The target was the bacterial acyl-CoA thioester hydrolase YbgC: MEIRVYYEDTDAGGVVYHSNYLKYFERGRTEYLRDRGFSVGEMARRGFVFPVVHLEIDYRAPALHDDLLRVETTVLEIKKSSLTFAHQVLRISDERLLVTGIVKLACVGPGMKPKRLPEEIIQVIKE

The starting binder was a 124-residue nanobody: QVQLQESGGGLVQTGGSLRLSCKASGRLFRRYVFAWSRQAPGKQREFVASILFSGRSTYYSGSVKGRFTVSRDNAKETVYLQMNDLKPEDSAVYYCAAEDLLKAPLFGTDYKYWGRGTQVTVSS

Folding the sequences together gives this model.
């Protein structure tokens, strides 16, 4: 998934502000699920919500204004009520690895109570 | 925690090709960056190639770029090194290595898990 860095993403020094990579990760896993037939909005209407519950991130080099980035996303682990993703942000021009992250999501229902992942998601993601 | 087993080494003539395999055993294969290194007699271990978790991003030493291709098959939990246009200076023991994606260098040999190696000998 490709992202262009706009001024709105950067600080005064022209680099992407560190928290904005979390937004790039979110876009990455949203499109990962969409590519496999799952809409986050549809899942929410079915009572499945996915808050982030753990994050590990390594900032290796900054992204700059007007860089074209590739966000690569894969599933590391599937449990009854959680999903863990890995993300890597690369600059396309030189293939430099800029940021890597691991994001754990809980699957919850009303009242933020744990809820089992739909079986159809588990089956498709394991593939 | 991760065990690595290389195979596919052997004797080959200059200009020939060889494909190495590295079978990884353990959990969370997709969490690892994999690399190939090599060590010739009397020399230090040197970086050859690395590959990120998606299989899309690959990195090469200058001496092998354009001749060698690293790949991975996440379903088979196997990493490959296709070596084309082999030269006598490519003769070495080739090692597979793995490191956590948060720690792994793209270049270099600072990896936690190593295989036993497989010998590649390129004759004139």
């Amino acid at each position: 998934m490709e992202i262009r860095v706009y001024y709105e993403d950067t600080d005064a020094g022209g680099v992407v502000y560190h928290s904005n990579y979390l937004k790039y990760f979110e876009r990455g896993r949203t499109e990962y699920l969409r590519d496999r037939g799952f809409s986050v909005g549809e899942m929410a209407r079915r009572g499945f919500v996915f808050p982030v519950v753990h994050l590990e991130i390594d900032y290796r080099a900054p992204a700059l204004h007007d860089d074209l980035l590739r966000v690569e996303t894969t599933v590391l682990e599937i449990k009854k009520s959680s999903l863990t993703f890995a993300h890597q942000v690369l600059r396309i021009s030189d293939e430099r690895l800029l940021v890597t992250g691991i994001v754990k999501l809980a699957c919850v229902g009303p009242g933020m109570k744990p809820k089992r992942l739909p079986e159809e998601i588990i089956q498709v993601i394991k593939e | 925690q991760v065990q690595l087993q290389e195979s596919g080494g052997g004797l080959v003539q200059t200009g020939g090709s060889l494909r190495l395999s590295c079978k990884a055993s353990g959990r969370l294969f997709r969490r690892y960056v994999f690399a190939w290194s090599r060590q010739a007699p009397g020399k230090q271990r040197e970086f050859v190639a690395s590959i990120l978790f998606s299989g899309r991003s690959t990195y090469y030493s200058g001496s092998v770029k354009g001749r060698f291709t690293v790949s991975r098959d996440n379903a088979k939990e196997t990493v490959y090194l296709q070596m084309n246009d082999l030269k006598p200076e490519d003769s070495a023991v080739y090692y597979c290595a793995a490191e956590d994606l948060l720690k792994a260098p793209l270049f270099g040999t600072d990896y936690k898990y190593w295989g036993r190696g497989t010998q590649v000998t390129v004759s004139s």

The site lay almost entirely on the target's β-strands. Numbering here is sequential along each chain and follows no antibody scheme. From the binder's CDR1, Arg31 lay against target Leu76 and Ile102. In CDR2, Phe53 covered target Thr74, Ala86, His87 and Gln88, while binder Ser54 and Tyr59 hydrogen-bonded to target Glu72 and the Glu95 backbone, respectively. CDR3 rested its leucines around target Leu97, Thr100 and Ile102, and its backbone hydrogen-bonded to Arg60 in a target loop. All structures and binding outcomes described here were computed, not measured.

Predicted affinity following the first mutation, Ser57Thr, turned out higher. The serine had only grazed the target, whereas threonine hydrogen-bonded to target Arg70 and packed against Leu90. Its extra methyl group probably supplied nonpolar contact while helping to orient the hydroxyl. Binder Arg30 also settled onto target Thr74, and this design became the baseline.

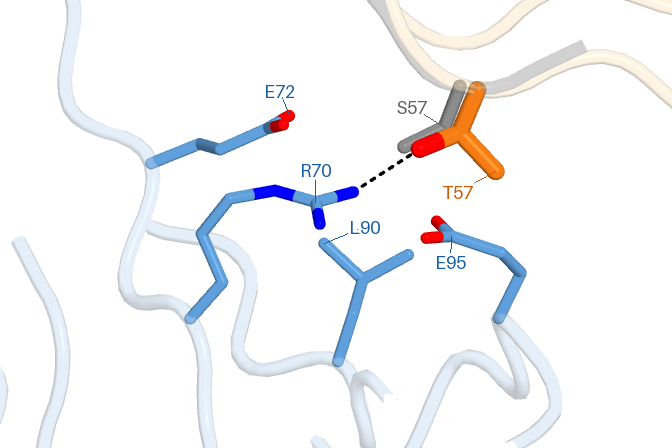
Ser57Thr, with the old side chain in gray, the new one in orange, and target Arg70, Glu72, Leu90 and Glu95 in blue. Here and below, any dashes link polar atoms that lie close in one sampled model; only those that persist from model to model count as bonds in the text.

Leu52His seemed to hurt predicted binding badly and was dropped. Leucine had rested on target Gln88 and Leu97; histidine added a hydrogen bond to Gln88 but left Leu97, and several CDR1 contacts shifted. A polar ring was apparently a poor exchange for that hydrophobic contact.

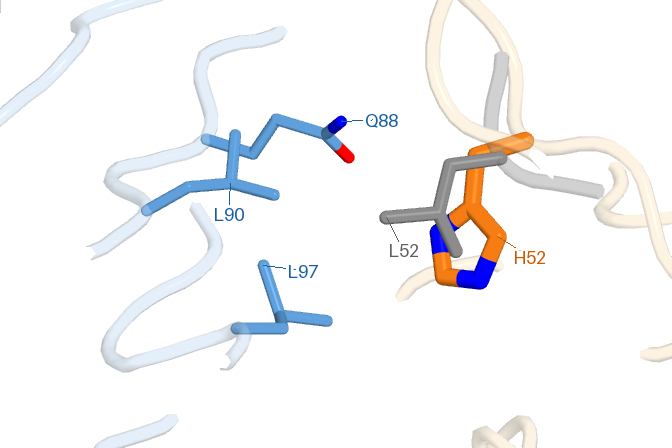
Leu52His beside target Gln88, Leu90 and Leu97.

Binding was next modelled for Leu28Tyr, which neither helped nor hurt. Tyrosine kept leucine's contact with target Glu77 and added a hydrogen bond to it, while binder Arg30 lost its packing on target Thr74. The changes may have cancelled, and the baseline kept Leu28.

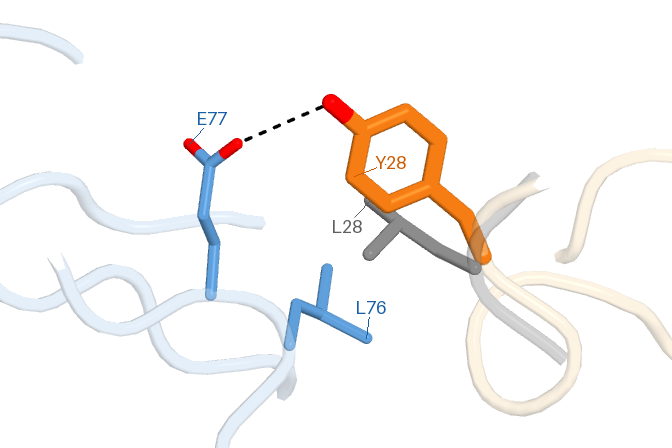
Leu28Tyr with target Leu76 and Glu77.

The calculation for Arg31Ile suggested far poorer binding. In the baseline, arginine formed a salt bridge with target Glu56 and lay along Leu76 and Ile102. With isoleucine the binder could not be placed reliably, so there were no new contacts to read. Losing both charge and reach was a plausible cause, and Arg31 stayed.

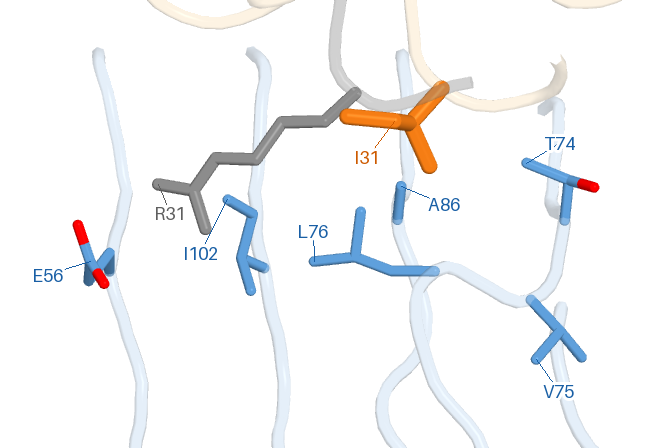
Arg31Ile among target residues including Glu56, Leu76 and Ile102.

Computed affinity after Leu28His came out lower, and the mutation was discarded. Unlike leucine, which touched target Glu77, histidine found no stable partner. Binder Arg30, Arg31 and Phe53 also lost packing against target Thr74, Leu76 and Glu72, respectively, so the cost may have come from this wider loosening.

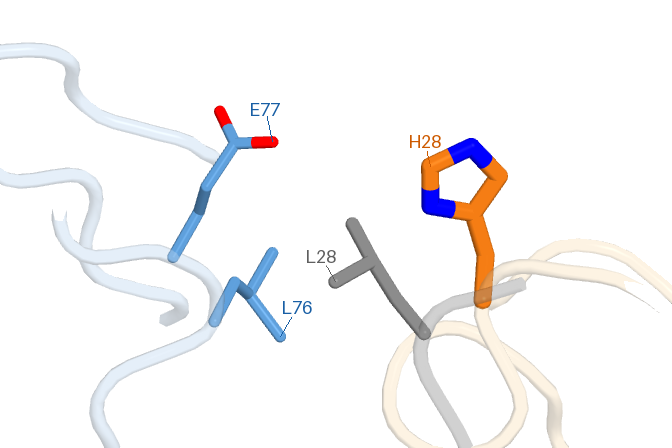
Leu28His near target Leu76 and Glu77.

Arg30Ala appeared to weaken modelled binding and was not kept. Arginine had both hydrogen-bonded to and leaned on target Thr74, whereas alanine merely brushed Leu76. Binder Phe53 also came away from target Thr73. A methyl group was perhaps too little to support this edge of the interface.

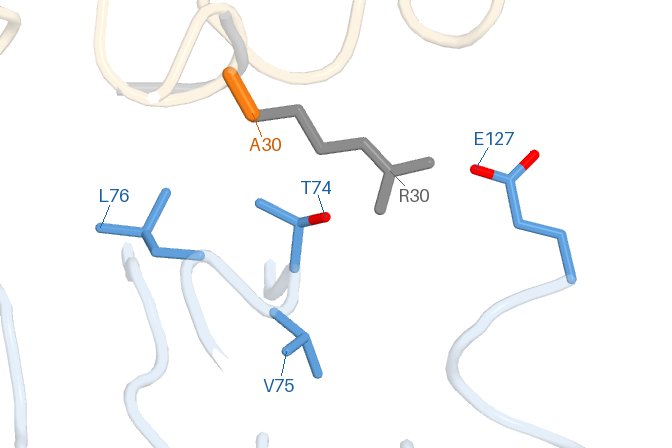
Arg30Ala with target Thr74, Val75, Leu76 and Glu127.

The next round evaluated Leu52Arg, which hurt predicted binding severely. Arginine retained the packing on target Gln88 and Leu97 and hydrogen-bonded to Gln88, but it brought a positive charge close to target Arg60. Binder Thr57 also switched its hydrogen bond from target Arg70 to Gln88. Repulsion and the cost of burying a charge probably outweighed the new bonds, and the baseline stood.

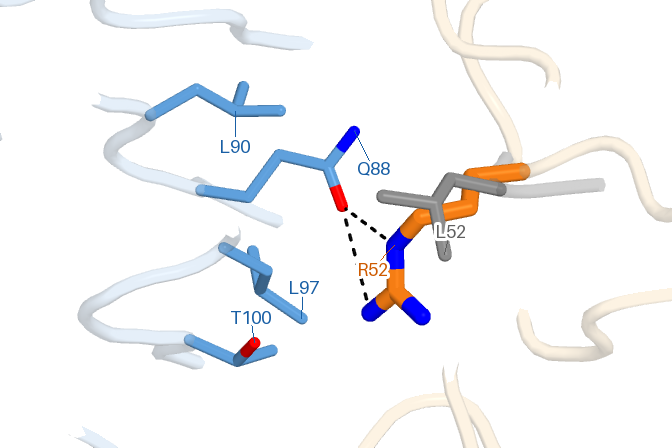
Leu52Arg beside target Gln88, Leu90, Leu97 and Thr100.

Modelling Leu101Ile suggested essentially unchanged binding. Both isomers sat on target Thr100 and Ile102, and the backbone hydrogen bond to target Arg60 survived. Binder Leu102 gained contact with target Ile57 and Asp58, while binder Arg30 stopped packing on target Thr74. Either branching pattern seemed acceptable, and Leu101 was retained.

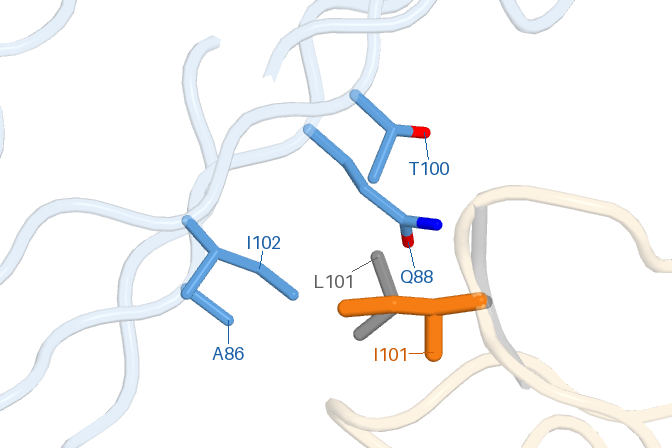
Leu101Ile with target Ala86, Gln88, Thr100 and Ile102.

Expected affinity following Arg56Tyr turned out much lower. Tyrosine removed a like-charge pairing with target Arg70 and packed on both Arg70 and Glu72, so its own contacts did not explain the result. Binder Phe53, however, lost target Glu72 and Thr73, and binder Arg30 lost its packing on target Thr74. The ring may have disturbed the seating of the loops, and Arg56 remained.

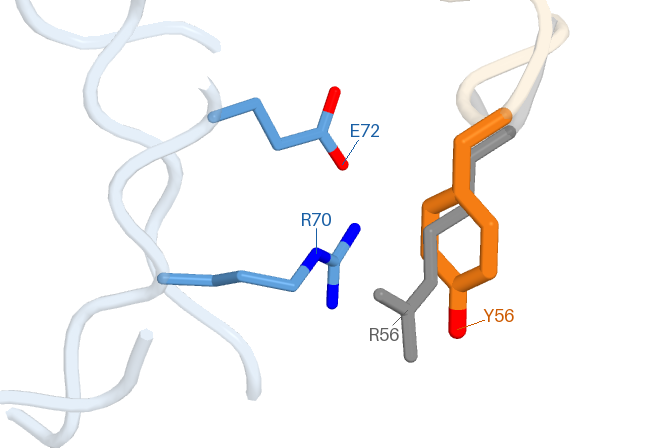
Arg56Tyr next to target Arg70 and Glu72.

Leu52Asn looked very damaging to computed binding and was set aside. Asparagine hydrogen-bonded to target Glu72 and Gln88 but gave up leucine's packing on Gln88 and Leu97. Further hydrogen bonds in all three CDRs did not rescue it. Together with histidine and arginine, this implied that binder position 52 needed a nonpolar side chain.

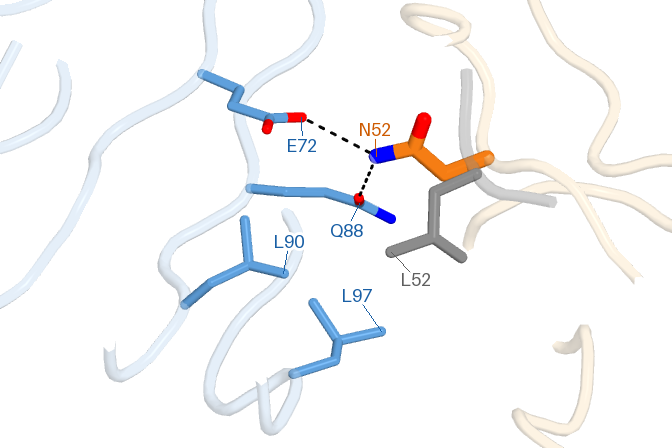
Leu52Asn among target Glu72, Gln88, Leu90 and Leu97.

Binding was then computed for Arg30Leu, which helped. Leucine gave up arginine's hydrogen bond and packing with target Thr74 and only skimmed Thr74, Val75 and Leu76, while binder Leu28 left target Glu77. These contacts did not account for the gain, although a medium-sized aliphatic group might be cheaper to desolvate and hold still than arginine. Leu30 joined Thr57 in the baseline.

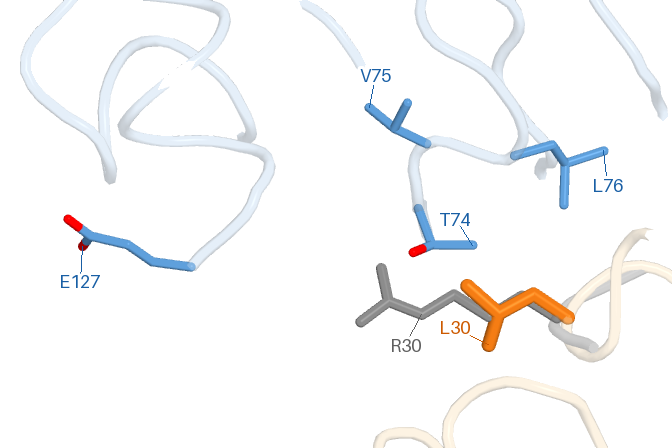
Arg30Leu with target Thr74, Val75, Leu76 and Glu127.

The prediction for Leu28Phe pointed to about the same binding. Leucine by now only grazed target Leu76, and phenylalanine reached over to Glu77. As with tyrosine, an aromatic contact here seemed to be worth little, and the mutation was not carried forward.

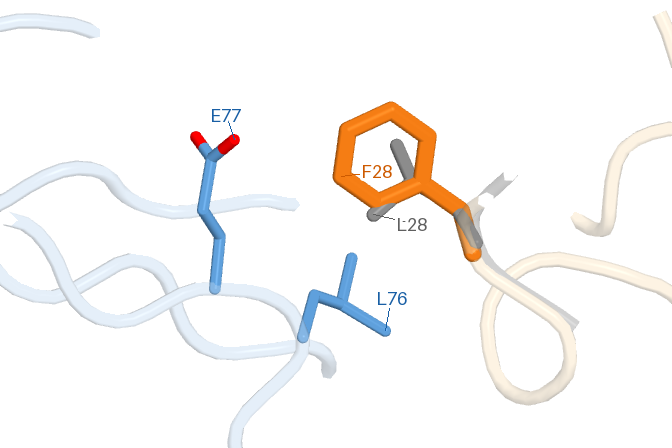
Leu28Phe near target Leu76 and Glu77.

Modelled affinity after Tyr59His was far lower, so tyrosine stayed. It had hydrogen-bonded to the backbone of target Glu95, a residue that the shorter histidine scarcely reached. Binder Leu52 and Arg56 also lost their packing on target Leu97 and Arg70, respectively, and new hydrogen bonds elsewhere did not compensate. Tyrosine's reach probably helped hold CDR2 in place.

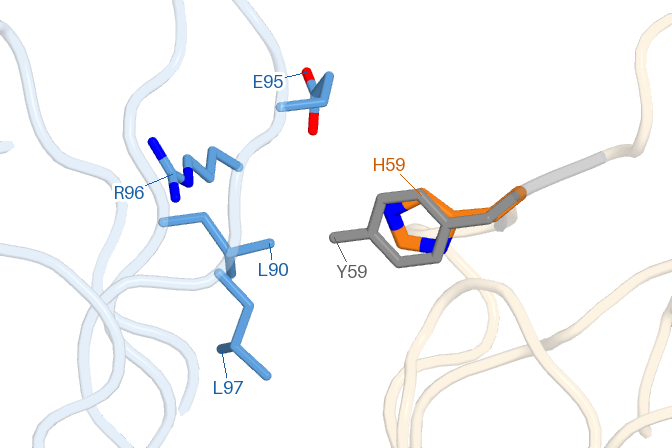
Tyr59His beside target Leu90, Glu95, Arg96 and Leu97.

Leu30Phe seemed to cost a great deal of predicted affinity and was rejected. The ring pressed on target Thr74, which leucine had only skimmed, and binder Leu28 regained target Glu77, but binder Leu52 lost target Leu97. Accommodating the ring may have compromised more valuable packing in CDR2.

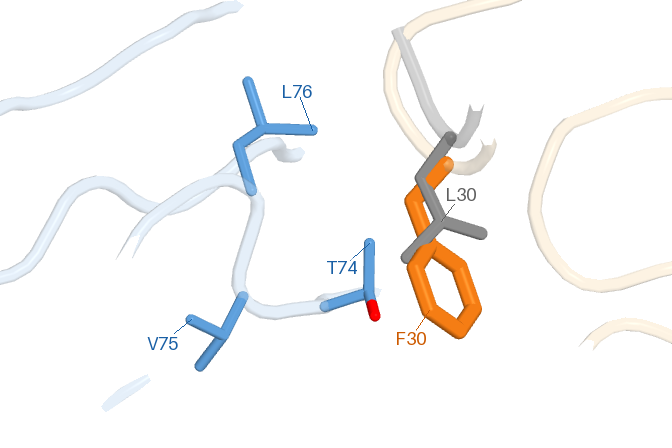
Leu30Phe with target Thr74, Val75 and Leu76.

Binding was calculated for Leu30Gln, which weakened it. Glutamine restored the hydrogen bond to target Thr74 that leucine lacked, yet binder Leu52 and Phe53 slipped off target Leu97 and Thr73, respectively. The polar contact apparently did not repay the lost packing, and Leu30 remained.

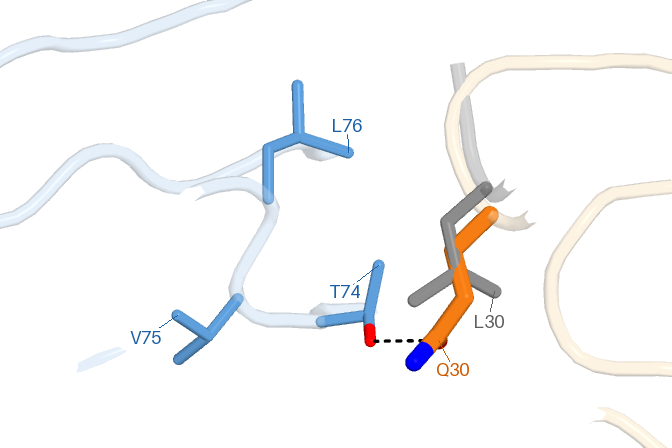
Leu30Gln alongside target Thr74, Val75 and Leu76.

Modelling Thr58Ala suggested better binding to the target. Neither threonine nor alanine made a lasting contact with it, so the effect was presumably indirect. The flanking binder residues both gained hydrogen bonds, Thr57 to target Glu95 and Tyr59 to the backbone of target Leu97, although binder Leu52 left target Gln88. The smaller side chain may have let this stretch settle more favorably, and Ala58 entered the baseline.

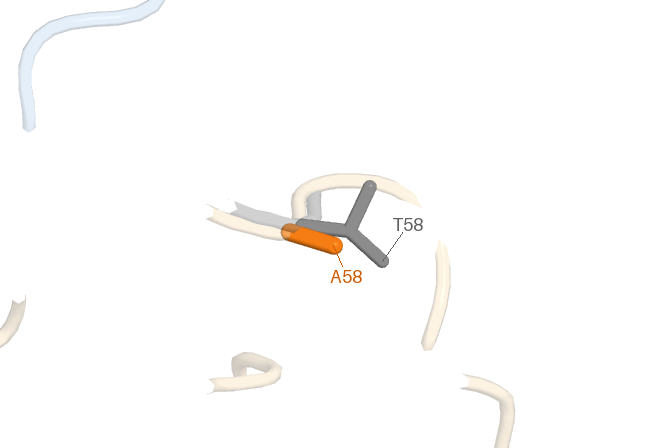
Thr58Ala, with no target residue near enough to be drawn.

Predicted affinity following Leu30Trp turned out lower, and leucine was kept. For all its size, tryptophan only brushed target Val75 and Leu76, without leucine's light touch on Thr74. The contacts offered little explanation, though the result agreed with phenylalanine in arguing against an aromatic ring here.

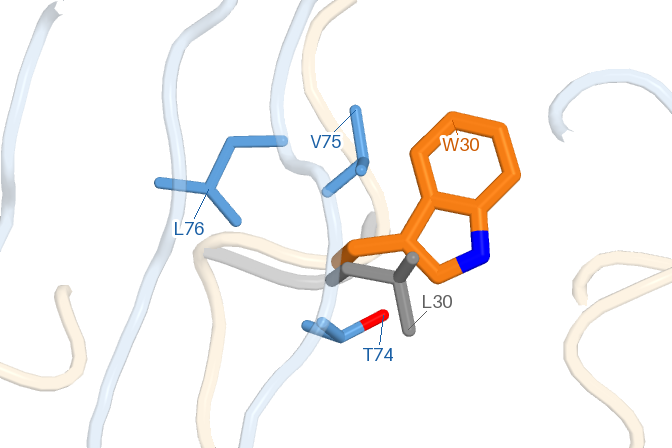
Leu30Trp near target Thr74, Val75 and Leu76.

Arg31Val appeared to hurt computed binding and was not adopted. Valine still touched target Leu76 but lost the Glu56 salt bridge and the contact with Ile102, and binder Leu101 lifted off target Thr100 and Ile102. As with isoleucine, a short branched side chain seemed unable to replace arginine's long stem and charged tip.

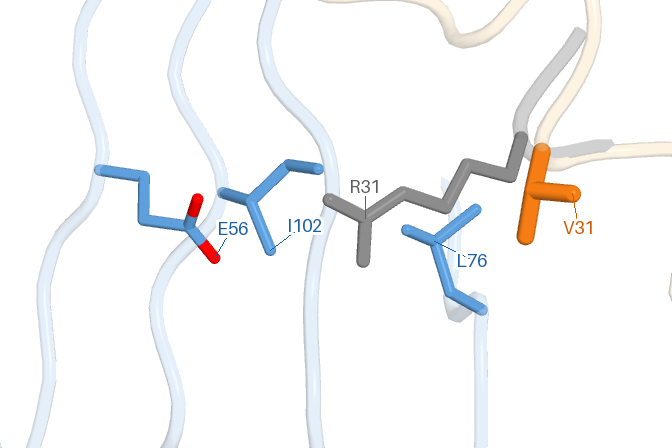
Arg31Val with target Glu56, Leu76 and Ile102.

The best design overall was Arg30Leu+Ser57Thr+Thr58Ala, which had a confidently modelled interface and was predicted to bind far better than the starting nanobody: QVQLQESGGGLVQTGGSLRLSCKASGRLFLRYVFAWSRQAPGKQREFVASILFSGRTAYYSGSVKGRFTVSRDNAKETVYLQMNDLKPEDSAVYYCAAEDLLKAPLFGTDYKYWGRGTQVTVSS

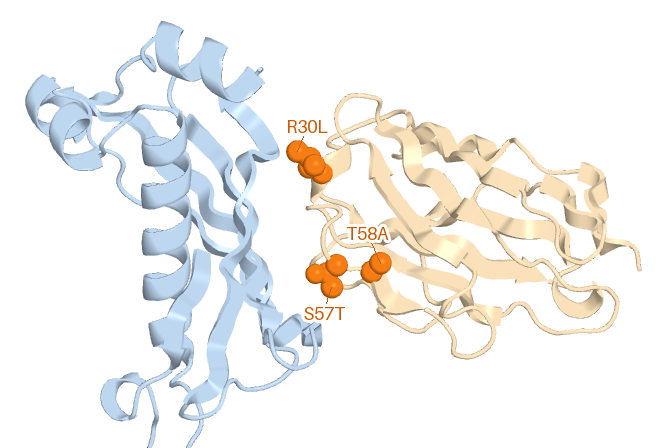
The whole final complex, with the target in pale blue, the binder in pale orange and the side chains of Arg30Leu+Ser57Thr+Thr58Ala as orange spheres.

Taken together, the predictions favored a binder that covered the target's strands with nonpolar side chains and secured them with a few well-placed polar groups. In CDR2, that meant Leu52 against target Leu97, Thr57 bonded to target Arg70 and Glu95, and Tyr59 reaching the target backbone, with a small alanine at binder position 58. Binder Arg56 was preferred to tyrosine despite the nearby like charge. Binder Phe53 and Ser54 supplied broad packing and a hydrogen bond to target Glu72, though neither was varied.

In CDR1, the models favored Arg31, pairing with target Glu56 while lying across Leu76 and Ile102, and a medium-sized aliphatic residue at binder position 30. CDR3 contributed backbone hydrogen bonds to target Arg60 and aliphatic packing from binder positions 101, 102 and 106, with leucine or isoleucine serving about equally at 101. On the binder, the predictions argued against polar or charged residues at 52, short branched ones at 31, histidine at 28 or 59, and tiny, polar or aromatic ones at 30. An added hydrogen bond was no guarantee of better predicted binding, particularly when existing packing was lost with it.